Designing a nanobody against a cyclic-phosphate processing Receiver domain-containing protein

A loop methionine is the landmark of this site on the target, a cyclic-phosphate processing Receiver domain-containing protein. All structures and binding effects described here are calculated, not measured.

Target: MSYDMFLDDERLPPTNRPGKPERDWVIVRSYQQAVDYIEENGFPRFISFDHDLGEAKETGYDFAKWLISQDIDKMWMPEDFDFYVHSQNPIGKLNIEKAFESYFNYLEMQSEKL

Starting nanobody: QVQLVESGGGLVQAGGSLRLSCAASGYTDSISRMGWFRQAPGKEREGVAAMWLKGGGTLYADSVKGRFTISRDKGKNTVYLQMDSLKPEDTATYYCAAQVRDSDGNYELHWGQGTQVTVSS

Numbering runs sequentially along each chain. The nanobody surrounds that methionine, Met75, with its own Arg33, Phe37, Gln99 and Leu109. Each mutant alters the working design, the best nanobody so far, which is initially the starting sequence.

Q: What does p.Thr58Ile do in CDR2?

A: It brings a predicted gain. Threonine only grazes the target, whereas isoleucine packs against the target's helical Gln110, Ser111 and Leu114 and forms a backbone hydrogen bond with its Leu107. The larger nonpolar side chain probably seats CDR2 against the helix. Ile58 joins the working design.

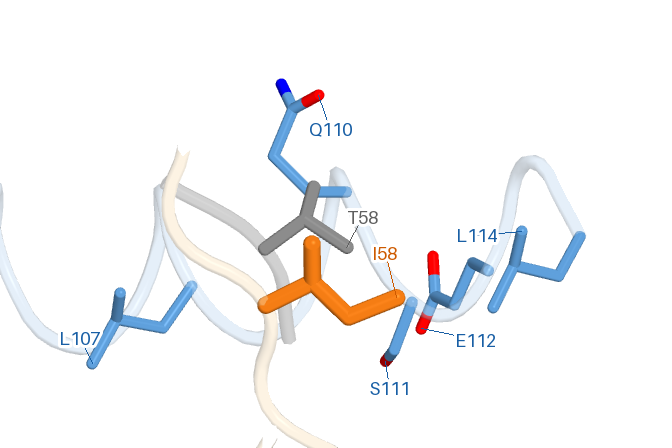
Position 58 near target Leu107, Gln110, Ser111 and Leu114, with threonine gray, isoleucine orange and the target blue. In every panel, a dashed line is a polar contact in that particular model; the description keeps to bonds found in a majority of the models.

Q: How does p.Arg101Trp in CDR3 fare?

A: The predicted loss is large. Arginine forms a salt bridge with target Asp80, despite the like charge of target Arg45 nearby. Neutral, bulky tryptophan cannot replace that bridge, which may be why no reliable pose emerges.

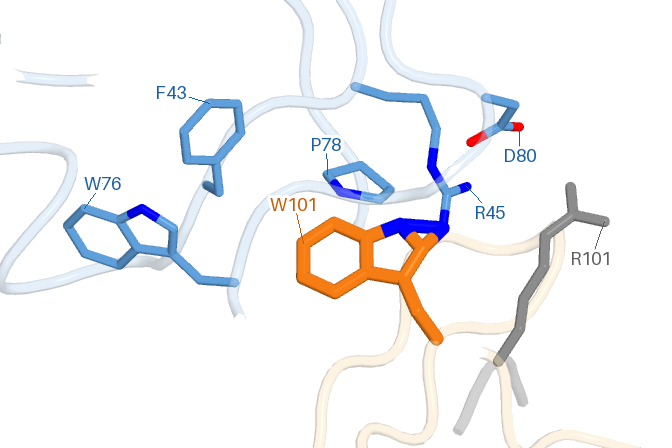
p.Arg101Trp beside target Arg45 and Asp80.

Q: What follows from p.Tyr107Asn, also in CDR3?

A: This mutant is expected to be a much weaker binder. Tyrosine rests on target Pro78 and hydrogen-bonds to target Asp80. Asparagine only brushes the loop, apparently too short for either job.

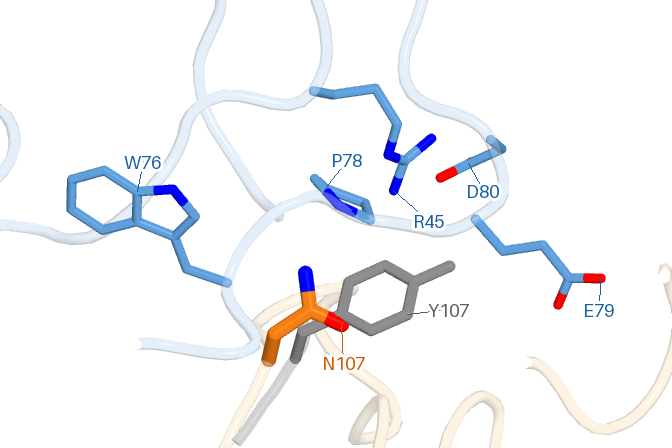
p.Tyr107Asn near target Trp76, Pro78 and Asp80.

Q: What happens with p.Gly35Ser + p.Asn106Ile, in CDR1 and CDR3?

A: A large loss is predicted, with no trustworthy pose. Gly35 lies at the edge of target Met75, where a side chain might crowd. Asn106 packs on target Met1 and hydrogen-bonds to the backbone of target Ser2, a bond isoleucine's side chain cannot make. Either mutation could be responsible.

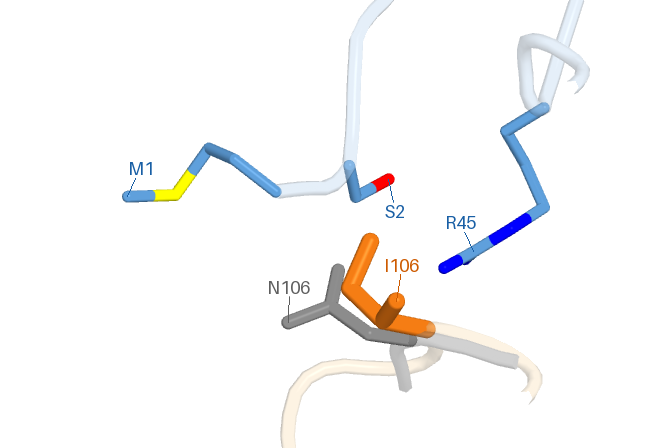
p.Asn106Ile, overlaid on the earlier pose, near target Met1 and Ser2.

Q: What about p.Asn106Asp alone?

A: Much weaker binding is expected. Aspartate still packs on target Met1 and bonds to the backbone of both Met1 and Ser2, so local contacts do not explain the result. Farther away, the nanobody's Ile58 loses its hold on target Leu107 and Ser111, perhaps reflecting a shifted pose.

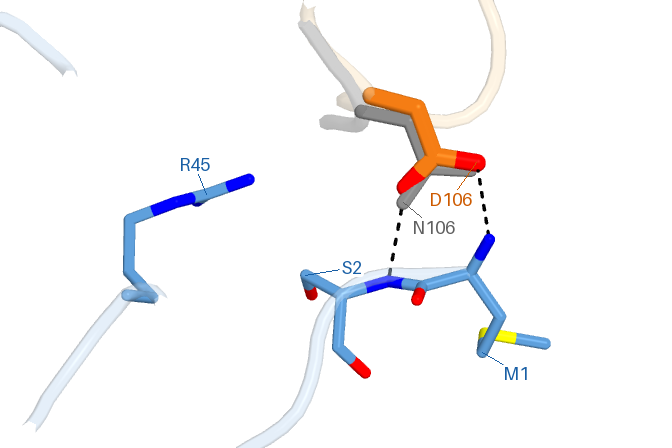
p.Asn106Asp with target Met1, Ser2 and Arg45.

Q: How does p.Tyr107Glu compare with the working design?

A: It gives a large predicted loss. Glutamate keeps the packing on target Pro78 but loses the bond to target Asp80, whose charge probably repels it. Like asparagine, it lacks tyrosine's combination of a ring and a far-reaching hydrogen-bond donor.

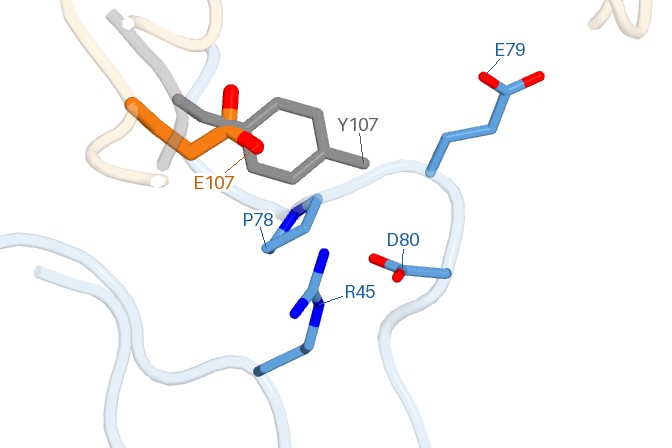
p.Tyr107Glu near target Pro78 and Asp80.

Q: What comes of p.Arg33Trp + p.Leu59Val, in CDR1 and CDR2?

A: The pair is expected to make a far weaker binder and yields no dependable pose. Arg33 forms a salt bridge with target Asp71, lies against Met75 and bonds to the Met77 backbone. Leu59 fills a hydrophobic patch of target Ile72, Tyr103, Tyr106 and Leu107. Tryptophan removes the charge and valine shortens the reach, but their effects cannot be separated.

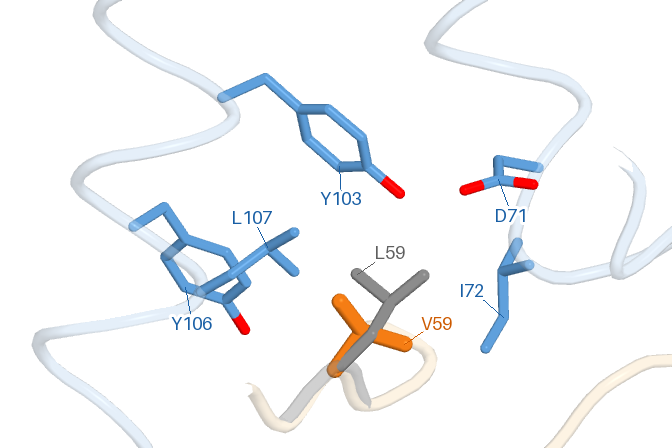
p.Leu59Val, overlaid on the earlier pose, among target Ile72, Tyr103, Tyr106 and Leu107.

Q: What is the effect of p.Ile58Ala?

A: The result is a predicted loss. Alanine gives up the packing on target Gln110, Ser111 and Leu114, along with the backbone bond to target Leu107. Threonine also makes little contact here, suggesting that nonpolar bulk holds the backbone in place.

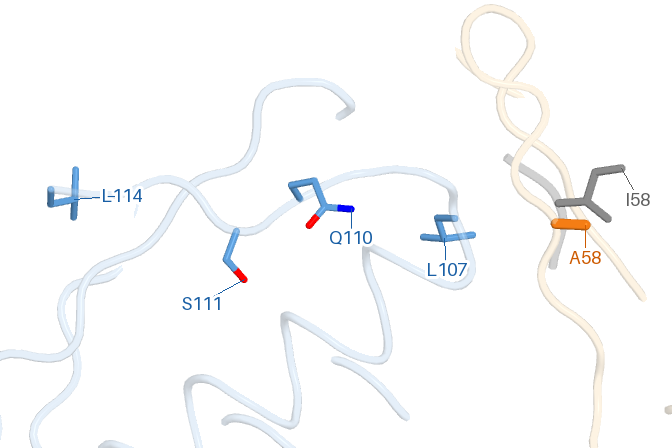
p.Ile58Ala facing target Leu107, Gln110, Ser111 and Leu114.

Q: And p.Leu59Thr?

A: A weaker binder is expected. Threonine touches target Tyr103 and Phe104 but leaves Ile72, Tyr106 and Leu107, and the neighbouring Ile58 loses much of its grip. A short polar side chain seems poorly suited to this greasy patch.

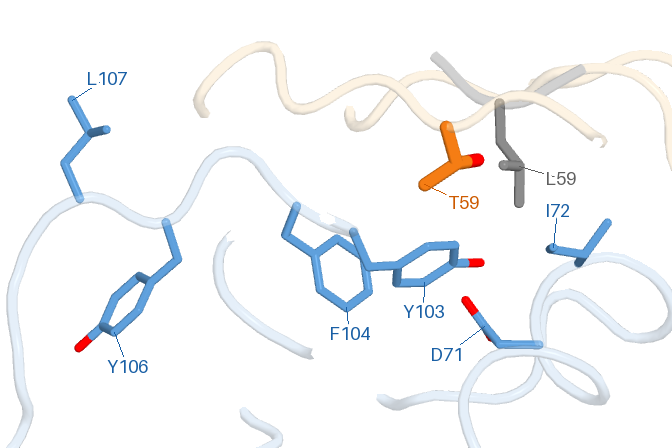
p.Leu59Thr near target Ile72, Tyr103, Phe104, Tyr106 and Leu107.

Q: Where does p.Leu109Tyr in CDR3 lead?

A: It leads to a large predicted loss. Tyrosine keeps leucine's contact with target Met75 and adds Trp76. However, the nanobody's Ala97 and Gln99 come off Met75, and Gln99 loses its bond to the target's Met77 backbone. The ring may displace its neighbours.

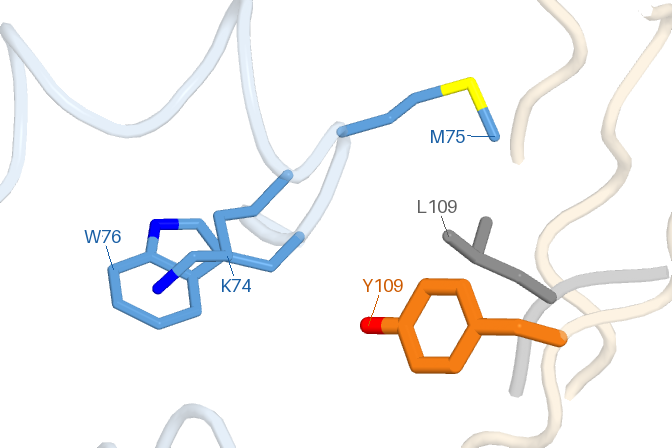
p.Leu109Tyr beside target Met75 and Trp76.

Q: What do p.Gly35Phe + p.Gly57Ser do, in CDR1 and CDR2?

A: Together they produce a large predicted loss, and the complex cannot be placed with confidence. Gly35 skims target Met75, while Gly57 skims target Leu107 and Ser111. Either site may lack room for a side chain or need glycine's flexibility.

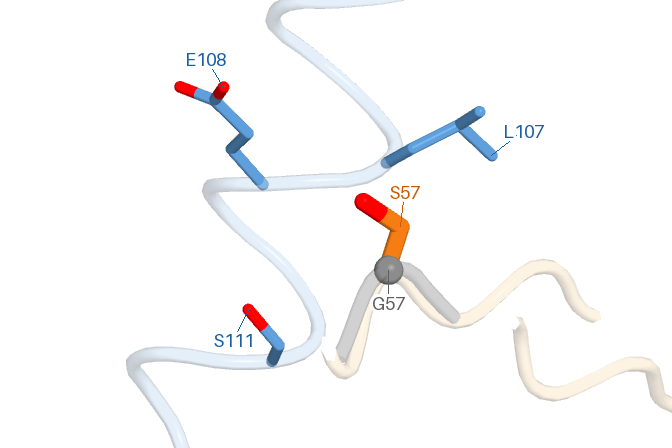
p.Gly57Ser, overlaid on the earlier pose, near target Leu107, Glu108 and Ser111.

Q: How do p.Gly56Ser + p.Leu109Asn fare, in CDR2 and CDR3?

A: This mutant is expected to be a stronger binder. Where glycine hardly meets the target, Ser56 hydrogen-bonds to target Glu108. Asn109 stays against target Met75 and adds bonds to the backbone of Lys74 and Met75, while the nanobody's Gly55 gains a backbone bond to target Glu79. Compact polar groups seem to suit both sites, though neither mutation can be credited alone. Both enter the working design.

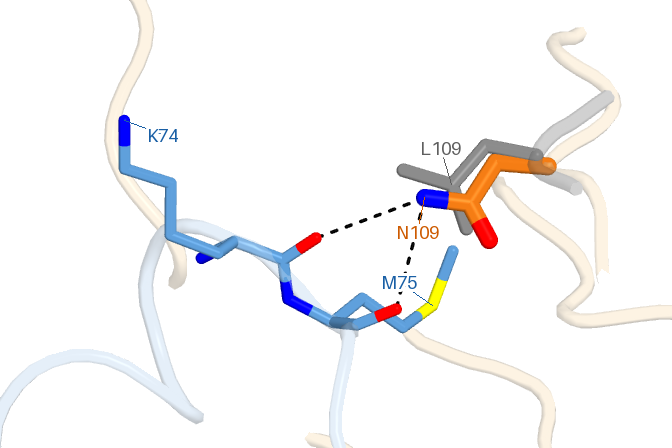
p.Leu109Asn beside target Lys74 and Met75.

Q: What results from p.Gly57Tyr + p.Glu108Tyr, in CDR2 and CDR3?

A: Predicted binding falls sharply. The nanobody's position 108 has no lasting target contact before or after. Tyr57 packs on target Leu107 and Glu108, which glycine only grazes, but the new hydrogen bonds from Gly55 and Ser56 disappear. The ring may push CDR2 out of position.

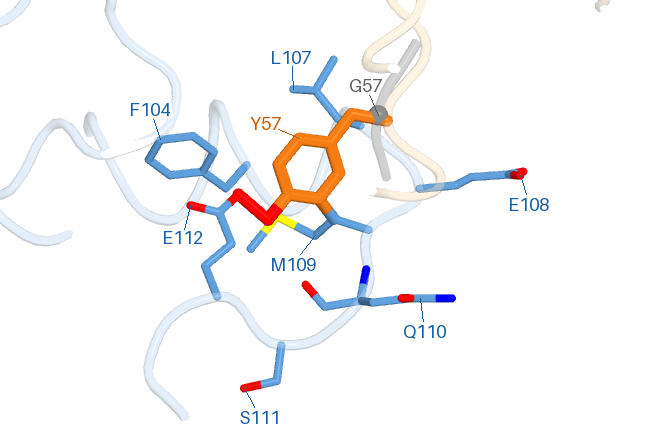
p.Gly57Tyr near target Leu107, Glu108 and Ser111.

Q: What about p.Ser32Ala + p.Gly57Tyr?

A: The computed loss is large. Ala32 in CDR1 packs on target Glu79 as serine does. Tyr57 lies on target Leu107 and Glu108 and adds a backbone bond to Ser111, yet the nanobody's Gly55, Ser56 and Ile58 all lose hydrogen bonds.

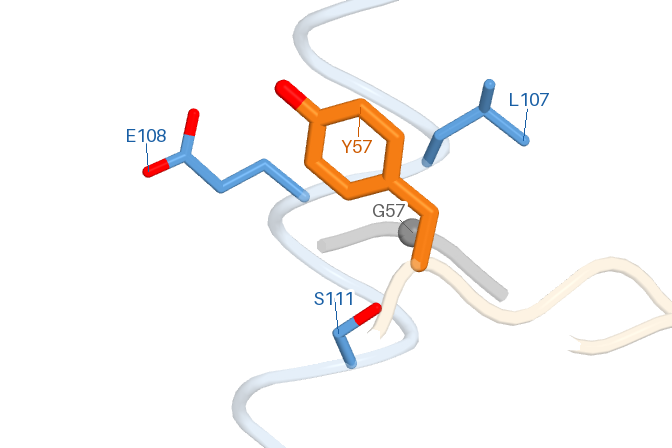
p.Gly57Tyr against target Leu107, Glu108 and Ser111.

Q: And p.Ser56Gly + p.Gly57Tyr?

A: This too is expected to be a much weaker binder. Position 56 trades its bond to target Glu108 for a backbone bond to target Ser111. Tyr57 makes the same contacts as in the previous mutant, and the Gly55 and Ile58 bonds vanish again. Although never tested alone, Tyr57 is the likely common cause of these losses.

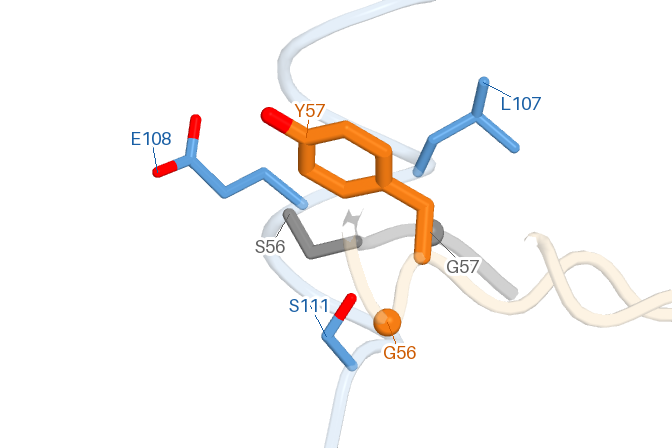
p.Ser56Gly + p.Gly57Tyr near target Leu107, Glu108 and Ser111.

Q: What happens with p.Arg33Tyr + p.Ile58Gln?

A: A large predicted loss follows, without a credible pose. Tyrosine cannot form the salt bridge to target Asp71, and glutamine puts a polar group where isoleucine packs on target Gln110 and Ser111. Both may contribute.

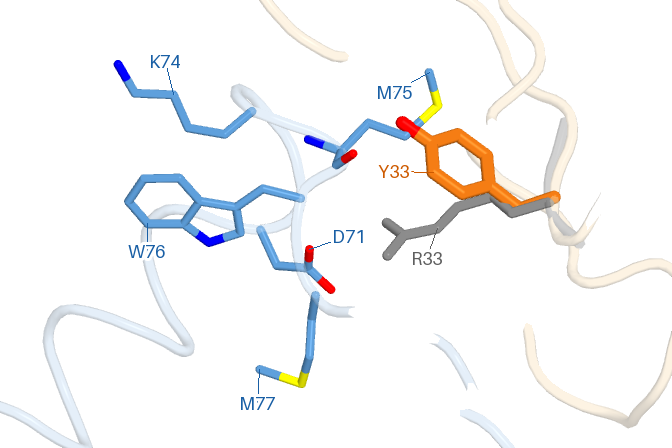
p.Arg33Tyr, overlaid on the earlier pose, near target Asp71, Met75 and Met77.

The best design carries p.Gly56Ser + p.Thr58Ile + p.Leu109Asn. It is expected to be a much stronger binder than the starting nanobody, and its modelled interface is moderately confident.

Final nanobody: QVQLVESGGGLVQAGGSLRLSCAASGYTDSISRMGWFRQAPGKEREGVAAMWLKGSGILYADSVKGRFTISRDKGKNTVYLQMDSLKPEDTATYYCAAQVRDSDGNYENHWGQGTQVTVSS

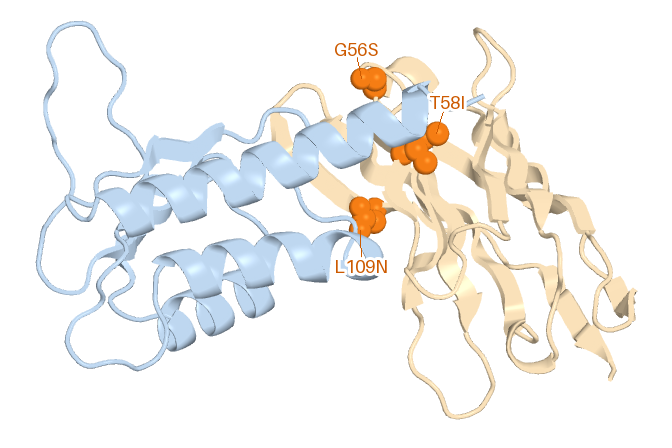
The final complex, with the target pale blue, the nanobody pale orange and the changed side chains as orange spheres.

The predictions favor a close fit around the target's Met75, supplied by the nanobody's Arg33, Phe37, Ala97, Gln99 and a compact Asn109 that also bonds to the loop backbone. They favor arginines at 33 and 101 opposite target Asp71 and Asp80, tyrosine at 107 spanning target Pro78 and Asp80, and neutral asparagine at 106 by the target's N terminus. Against the target's helices, they favor nonpolar Ile58 and Leu59, with a small hydrogen-bond donor at 56 facing target Glu108.

They disfavor short side chains at nanobody positions 58, 59 and 107, acids at 106 and 107, and aromatic rings at 101 and 109. The evidence for keeping Arg33, Gly35 and Gly57, like that for Ser56 and Asn109, comes only from paired mutations and is less certain.